Designing a minibinder against a sigma-E factor from Acetobacteraceae

The target was DNA-directed RNA polymerase sigma-E/Sigma-24/FecI from Acetobacteraceae, or possibly one domain of it. Sigma factors direct bacterial RNA polymerase to promoters.

Target sequence: MDLYETHRAGLLAYARRLSGDGVLAEDIVHDAWLLFSRQPAGSVVSPVSYLRTIIRNLLLGRLRRAAIERVSTSDFDVTVSTIVDNTVSPEDTVAARETVVRIMEAIDAMPDRQARAIRMYHFEGMKLREVAAVLGISIPLVHGLIAEGMAVCNRIRREGQ

The site comprised an extended stretch of the target, roughly D75 to I83, and helical surfaces around I68, I103, H122 and M150. The minibinder had 88 residues.

Starting sequence: MKKLSKEDALAVLRAKLKNASLEEAERFAELFKERFHRHFPDVKIEIEIKEEKKDGGKSYTVNIYFFERIDPMHLLFVADASYAELKQ

Predicted complex (target, then binder):
Amino acid sequence: MDLYETHRAGLLAYARRLSGDGVLAEDIVHDAWLLFSRQPAGSVVSPVSYLRTIIRNLLLGRLRRAAIERVSTSDFDVTVSTIVDNTVSPEDTVAARETVVRIMEAIDAMPDRQARAIRMYHFEGMKLREVAAVLGISIPLVHGLIAEGMAVCNRIRREGQ
Amino acid sequence: MKKLSKEDALAVLRAKLKNASLEEAERFAELFKERFHRHFPDVKIEIEIKEEKKDGGKSYTVNIYFFERIDPMHLLFVADASYAELKQ
């Protein structure tokens, strides 16, 4: 099955919505596919979620005001809004792609369990309980692995600025 | 030397704690800051706690302003973990 052809239109609409630029969106979707293709065939349960995460990371410095809402319980609501004022340039696009590549390489270099935890949670959108069940470890341990890995990823992102 | 203002923030996390005391809201903010800075010690943040007036109980909103680009999903992760620790 050709996952690129099956999902291209939806991914393009997503990227266009985030970037506000149809030409950039096409380039970003193509780059996201190339980066995704580094994964072994069939190794990703939710390819669309994975690709959307790559797209978001390629556009991180350009995300317009966006709310990401997570409702945890009736007593705790949290949202995150990002405010981006950057214009798009070829240099920014190249730098963003290189940053995502370095992040993916850093995840690949982590201990296998940590790398899997980050991919399942952050890229594929699995809940922490589900990640813990798949890995056969406690939820607090999953929290620690992800927190440590995300710190590495954020350091790489700052270095590319 | 440049002073940070909230309008310069690149991300804002808003956590609403319903049926909570001011002490609980302050504790949540402390836990968030500790967890966040453990792995991001040089990322500047500003924290603001607002009381929400509502019938049937007090609610607090903890607003956290970030002056660096950080993946919003990571911010949600830290918030979830901090709230879970608050309720232990």

All structures and binding effects were computed, not measured, and may be mistaken. Each step was compared with the parent sequence, the best design up to that point. Substitutions always refer to the binder.

1. K18A, F28Q and F77M together reduced predicted binding. They removed a charge from the first strand and an aromatic ring from each helix. Neither the starting design nor the variant could be placed reliably on the target, so no contacts explained the difference.

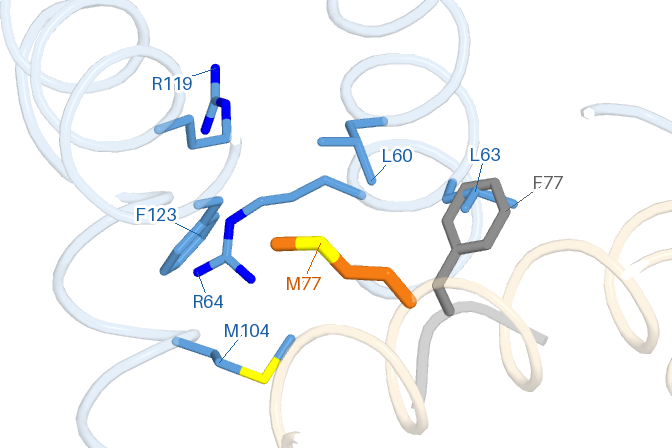
F77M near target R64, M104 and F123, with the old binder overlaid on the new pose; close-ups show old side chains in gray, new ones in orange and target residues in blue. Dashes in these pictures mark polar contacts in a single prediction; the text follows the consensus of the predictions, so the two can differ.

2. With K16V, D42N and F77W, predicted binding was reduced. Charges were lost from the first strand and a loop, and the ring in the second helix grew. The binding mode remained uncertain, leaving the cause unknown.

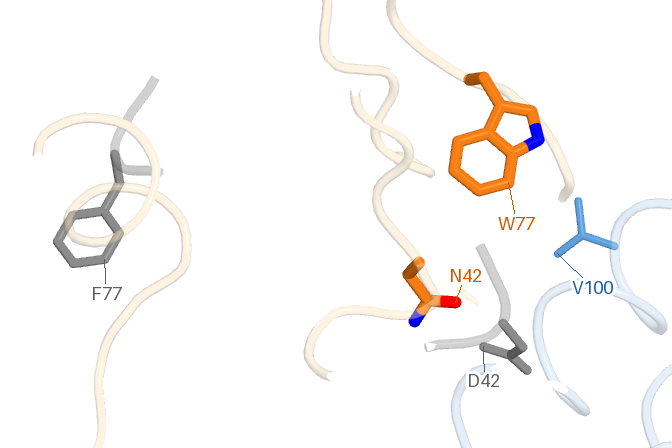
F77W and D42N with target V100, the old binder overlaid on the new pose.

3. L10V, R35Y and D80I greatly improved predicted binding, and the variant became the parent sequence. A well-defined complex emerged. Binder I80, in the second helix, packed against target I68 and V100, a nonpolar setting that probably suited isoleucine better than charged aspartate. Binder V10 formed a backbone hydrogen bond with target I83, while Y35 in the first helix had no stable partner. The individual contributions could not be separated.

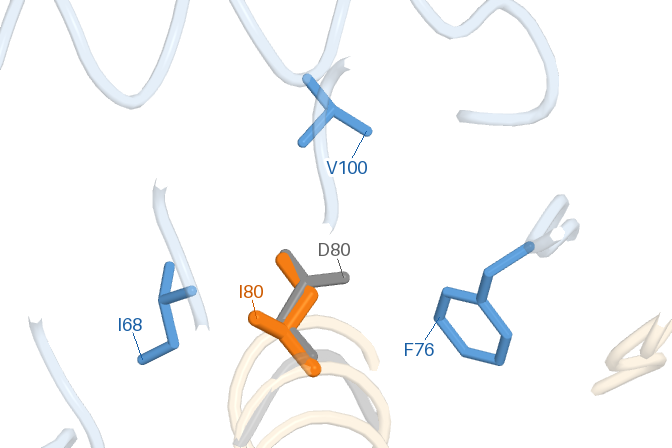
D80I with target I68, F76 and V100, the old binder overlaid on the new pose.

4. Predicted binding was greatly reduced by K18A, D71R and E85R. Alanine at binder position 18 kept the backbone bond to target D75 but lost the salt bridge to D77. The two arginines abolished a hydrogen bond from the binder's loop to target N154 and a salt bridge from its second helix to target R64. Packing on target F76, N154 and I68 also receded. Disrupted polar pairing was a plausible cause.

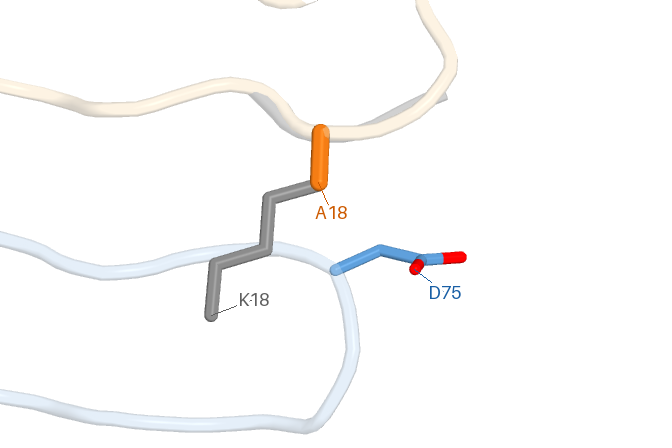
K18A beside target D75, the old binder overlaid on the new pose.

5. L13V and K16Y left predicted binding essentially unchanged, and the parent sequence was retained. The shorter valine still reached target V80 but no longer V78. Tyrosine preserved the backbone bond to target D77, although binder K18 lost its salt bridge to that residue. The strand apparently tolerated these small losses.

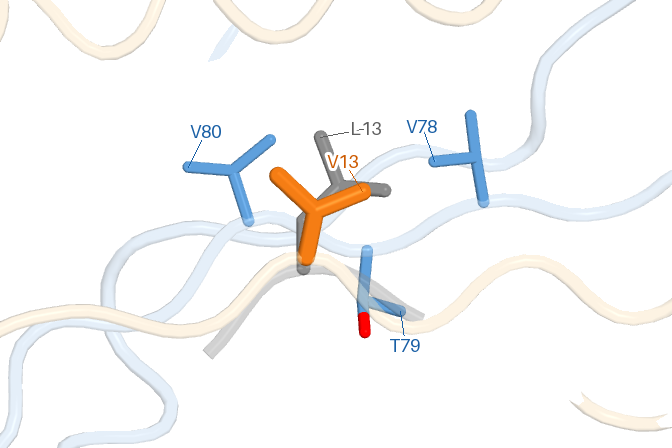
L13V beside target V78, T79 and V80.

6. The pair K18L and A84Y reduced predicted binding. Leucine kept the contacts with target D75 but could not form the salt bridge to D77. In the second helix, binder A84 had fitted against target A67 and I68, whereas tyrosine made no lasting contact, perhaps because of its bulk. Binder D71 also lost its bond to target N154, and a new bond from binder R38 to the backbone of target K127 did not compensate.

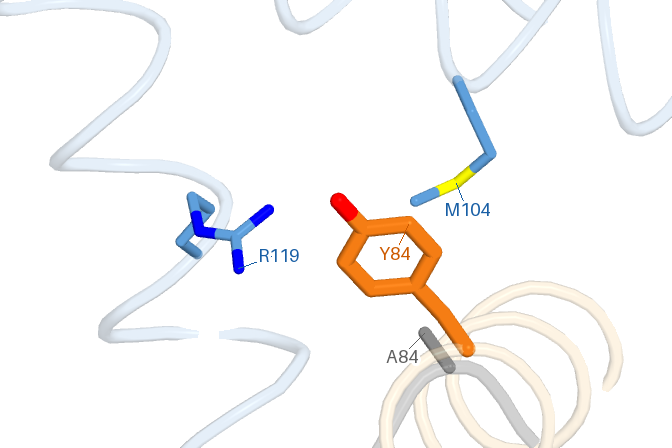
A84Y with target M104 and R119, the old binder overlaid on the new pose.

7. Predicted binding was reduced after R14M, A15G and A81L. Methionine retained the backbone bond to target T79, and leucine, like the alanine before it, only grazed target R64. Glycine removed the methyl group that had rested on target F76 and may have loosened the strand. This offered a possible explanation, although binder I80 gained contact with target V71.

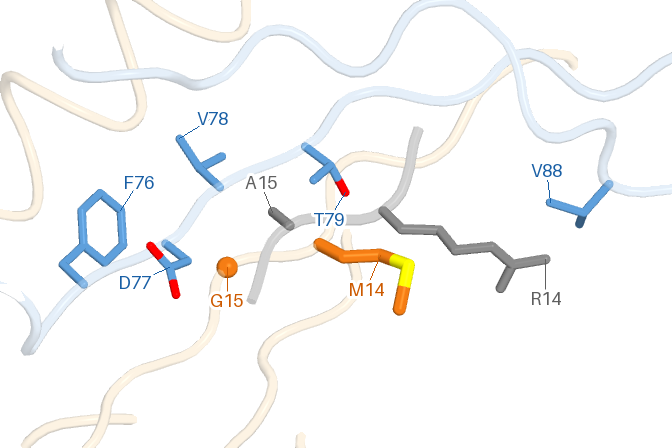
R14M and A15G along target F76 to T79, with V88.

8. A9V with H74L brought a large reduction in predicted binding. Binder H74, in the second helix, had packed against target H122, which leucine scarcely reached, suggesting that the flat, polar ring fitted better. Loop position 9 remained at the margin of target I83. Binder A11 gained contact with target T82, but the strand lost packing on I83 and F76 and its salt bridge to D77.

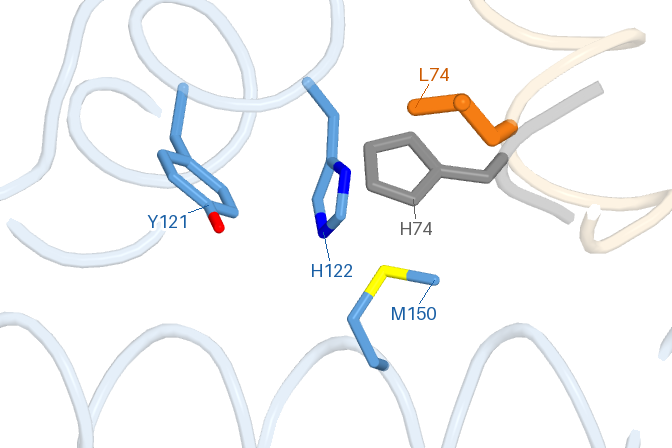
H74L with target Y121, H122 and M150.

9. E7K, R14E and M73N greatly reduced predicted binding, and no reliable complex remained. In the parent sequence, M73 had lain among target I103, M150, C153, N154 and R157, where short, polar asparagine would probably replace a flexible nonpolar chain poorly. The two charge reversals, near target N86 and T79, may also have contributed.

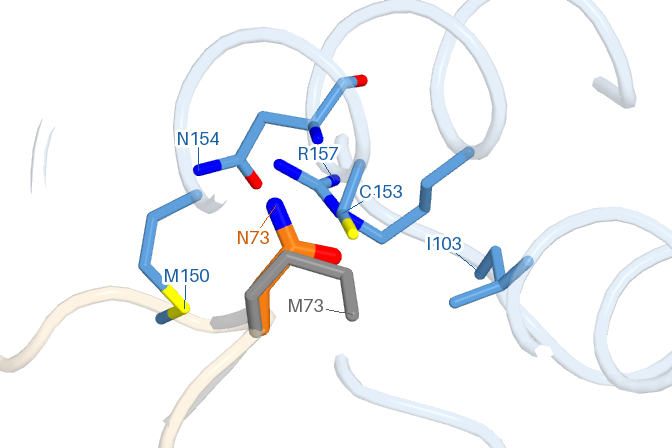
M73N with target I103, M150, C153, N154 and R157, the variant overlaid on the earlier pose.

10. For A9Y and A84F, predicted binding was greatly reduced. Both rings found partners: tyrosine packed on target I83, and phenylalanine kept alanine's contacts with A67 and I68. However, binder V12 lost contact with target I83, and binder A15 and L17 with F76. The added bulk may have disturbed the seating of the strand.

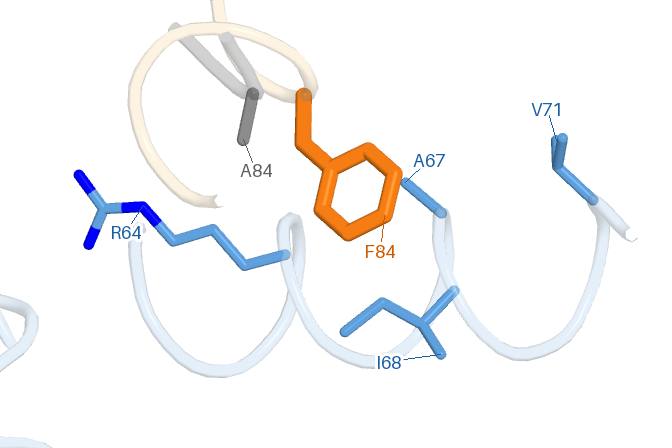
A84F with target R64, A67, I68 and V71.

11. Introducing L76Q and Q88N greatly reduced predicted binding. Binder L76 had packed from the second helix onto target V78, whereas glutamine only brushed V80, A95 and R157. The terminal residue was peripheral before and after. A polar amide in a nonpolar contact was the likelier cause, and new packing of binder A79 on target V78 and binder A81 on target R64 did not offset it.

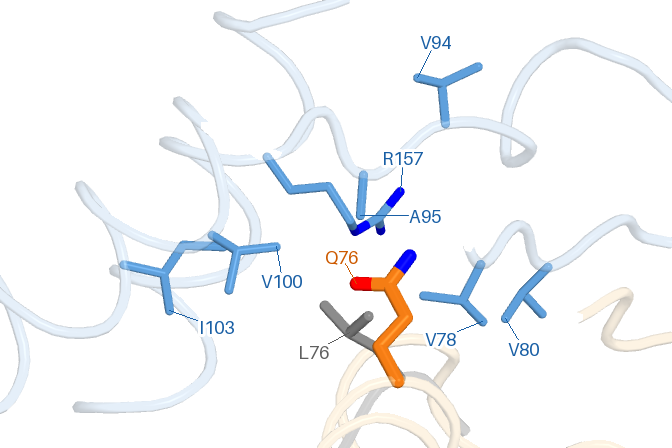
L76Q with target V78, V80, A95 and R157 among its neighbours.

12. L13Q and D71Q greatly reduced predicted binding and left the placement uncertain. Binder L13 had covered target V78 and V80, and binder D71 had hydrogen-bonded to target N154. Since valine had been tolerated at position 13, polarity may have mattered more than size there, but the loss of aspartate could equally have been responsible.

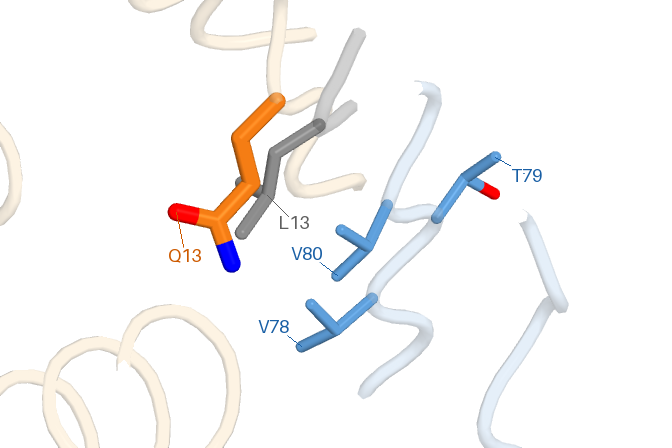
L13Q beside target V78, T79 and V80.

13. A large reduction in predicted binding followed E7Y, K18N and F28S, with no dependable binding mode. Binder F28 had packed from the first helix onto target F76, an aromatic contact that serine could not reproduce. Asparagine also lacked the charge that had paired binder K18 with target D77, while E7 had only skimmed target N86. The effects were not separable.

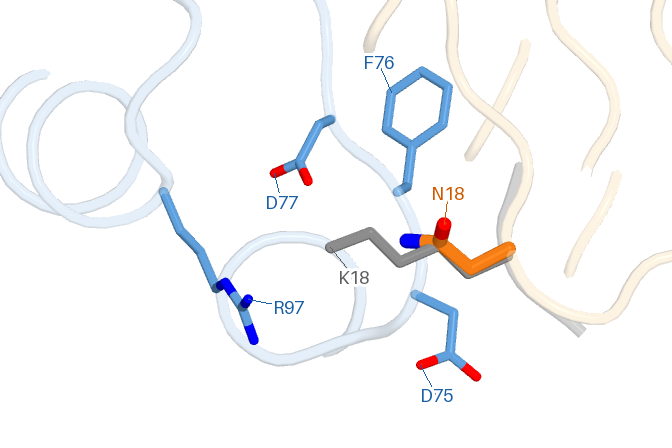
K18N with target D75, F76, D77 and R97, the variant overlaid on the earlier pose.

14. R14Y, F77G and A81P greatly reduced predicted binding, and the complex became ill-defined. Binder F77 had occupied a pocket formed by target I103, I107, H122, F123 and M150, which glycine would leave empty. Both glycine and proline, the latter near target R64, probably destabilized the second helix. The effect of tyrosine opposite target T79 was unknown.

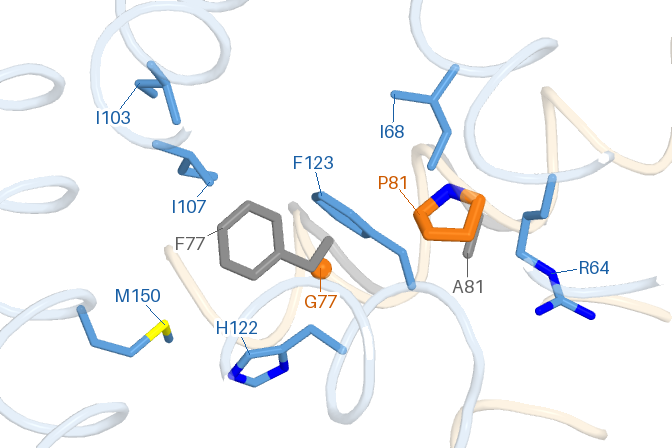
F77G and A81P with target R64, I103, I107, H122, F123 and M150, the variant overlaid on the earlier pose.

15. A11D and A81G improved predicted binding and were carried into the parent sequence. Binder A11 had made only marginal contact with target S81 to I83, whereas aspartate hydrogen-bonded to T82, plausibly reinforcing the strand pairing. At position 81, a faint contact with target R64 gave way to one with I68. Neither substitution was tested alone.

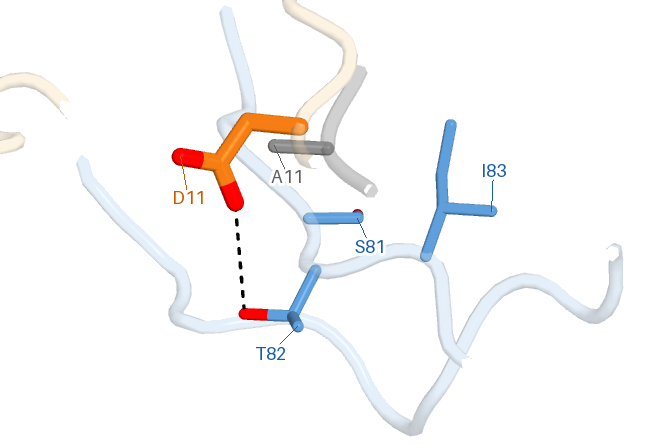
A11D beside target S81, T82 and I83.

16. With H37R and K44Y, predicted binding was improved, and both were kept. Neither position, in the first helix and a loop respectively, contacted the target consistently before or after, so any effect was presumably indirect. Binder E7, M73 and H74 gained packing on target N86, M150 and Y121, respectively, while H74 lost a hydrogen bond to target H122.

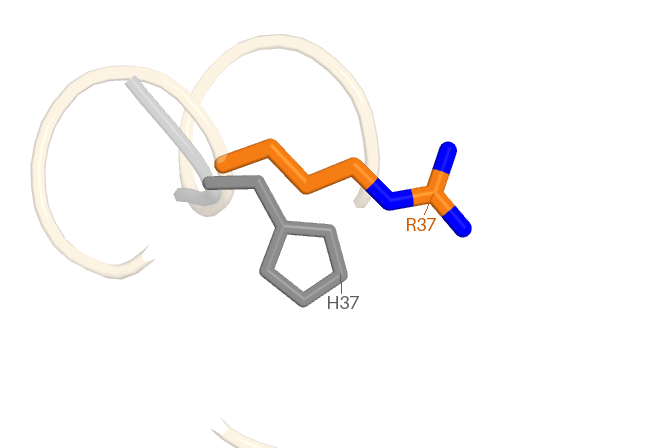
H37R, with no target residue near enough to be drawn.

The best design was that of step 16, carrying L10V, A11D, R35Y, H37R, K44Y, D80I and A81G. Its modelled interface was well defined, and its predicted binding was greatly improved over the start.

Final sequence: MKKLSKEDAVDVLRAKLKNASLEEAERFAELFKEYFRRHFPDVYIEIEIKEEKKDGGKSYTVNIYFFERIDPMHLLFVAIGSYAELKQ

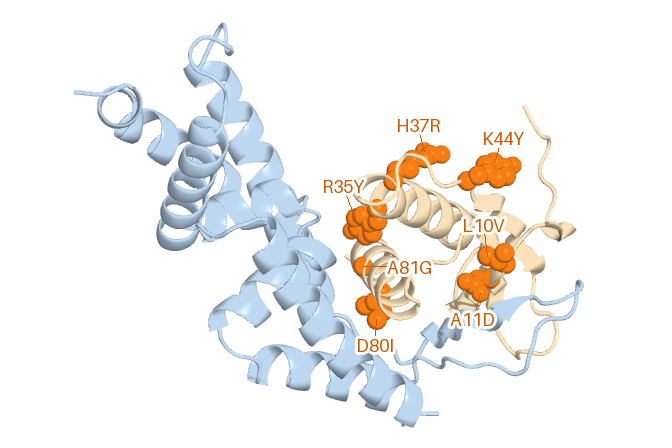
The final complex, with the target in pale blue, the binder in pale orange and side chains differing from the start as orange spheres.

The predictions favored two complementary elements, although the grouped substitutions left individual preferences as inferences. The first was a binder strand, positions 10 to 18, paired through its backbone with target D75 to I83. It was best served by a hydrogen-bond acceptor at 11 for target T82, an aliphatic side chain at 13 for V80, and nonpolar A15, L17 and nearby F28 around target F76. Lysine was retained at 18, although its salt bridge appeared dispensable in step 5.

The second was a largely nonpolar helix face: binder M73 and F77 against the target surface around I103 and M150, H74 against Y121 and H122, L76 on V78, I80 on V100, and a small A84 against A67 and I68. Binder D71 added a hydrogen bond to target N154. The predictions disfavored variants with polar residues at binder positions 13, 28, 73 or 76, aspartate at 80, larger side chains at 9 or 84, loss of D71 or H74, or glycine at 15 or 77.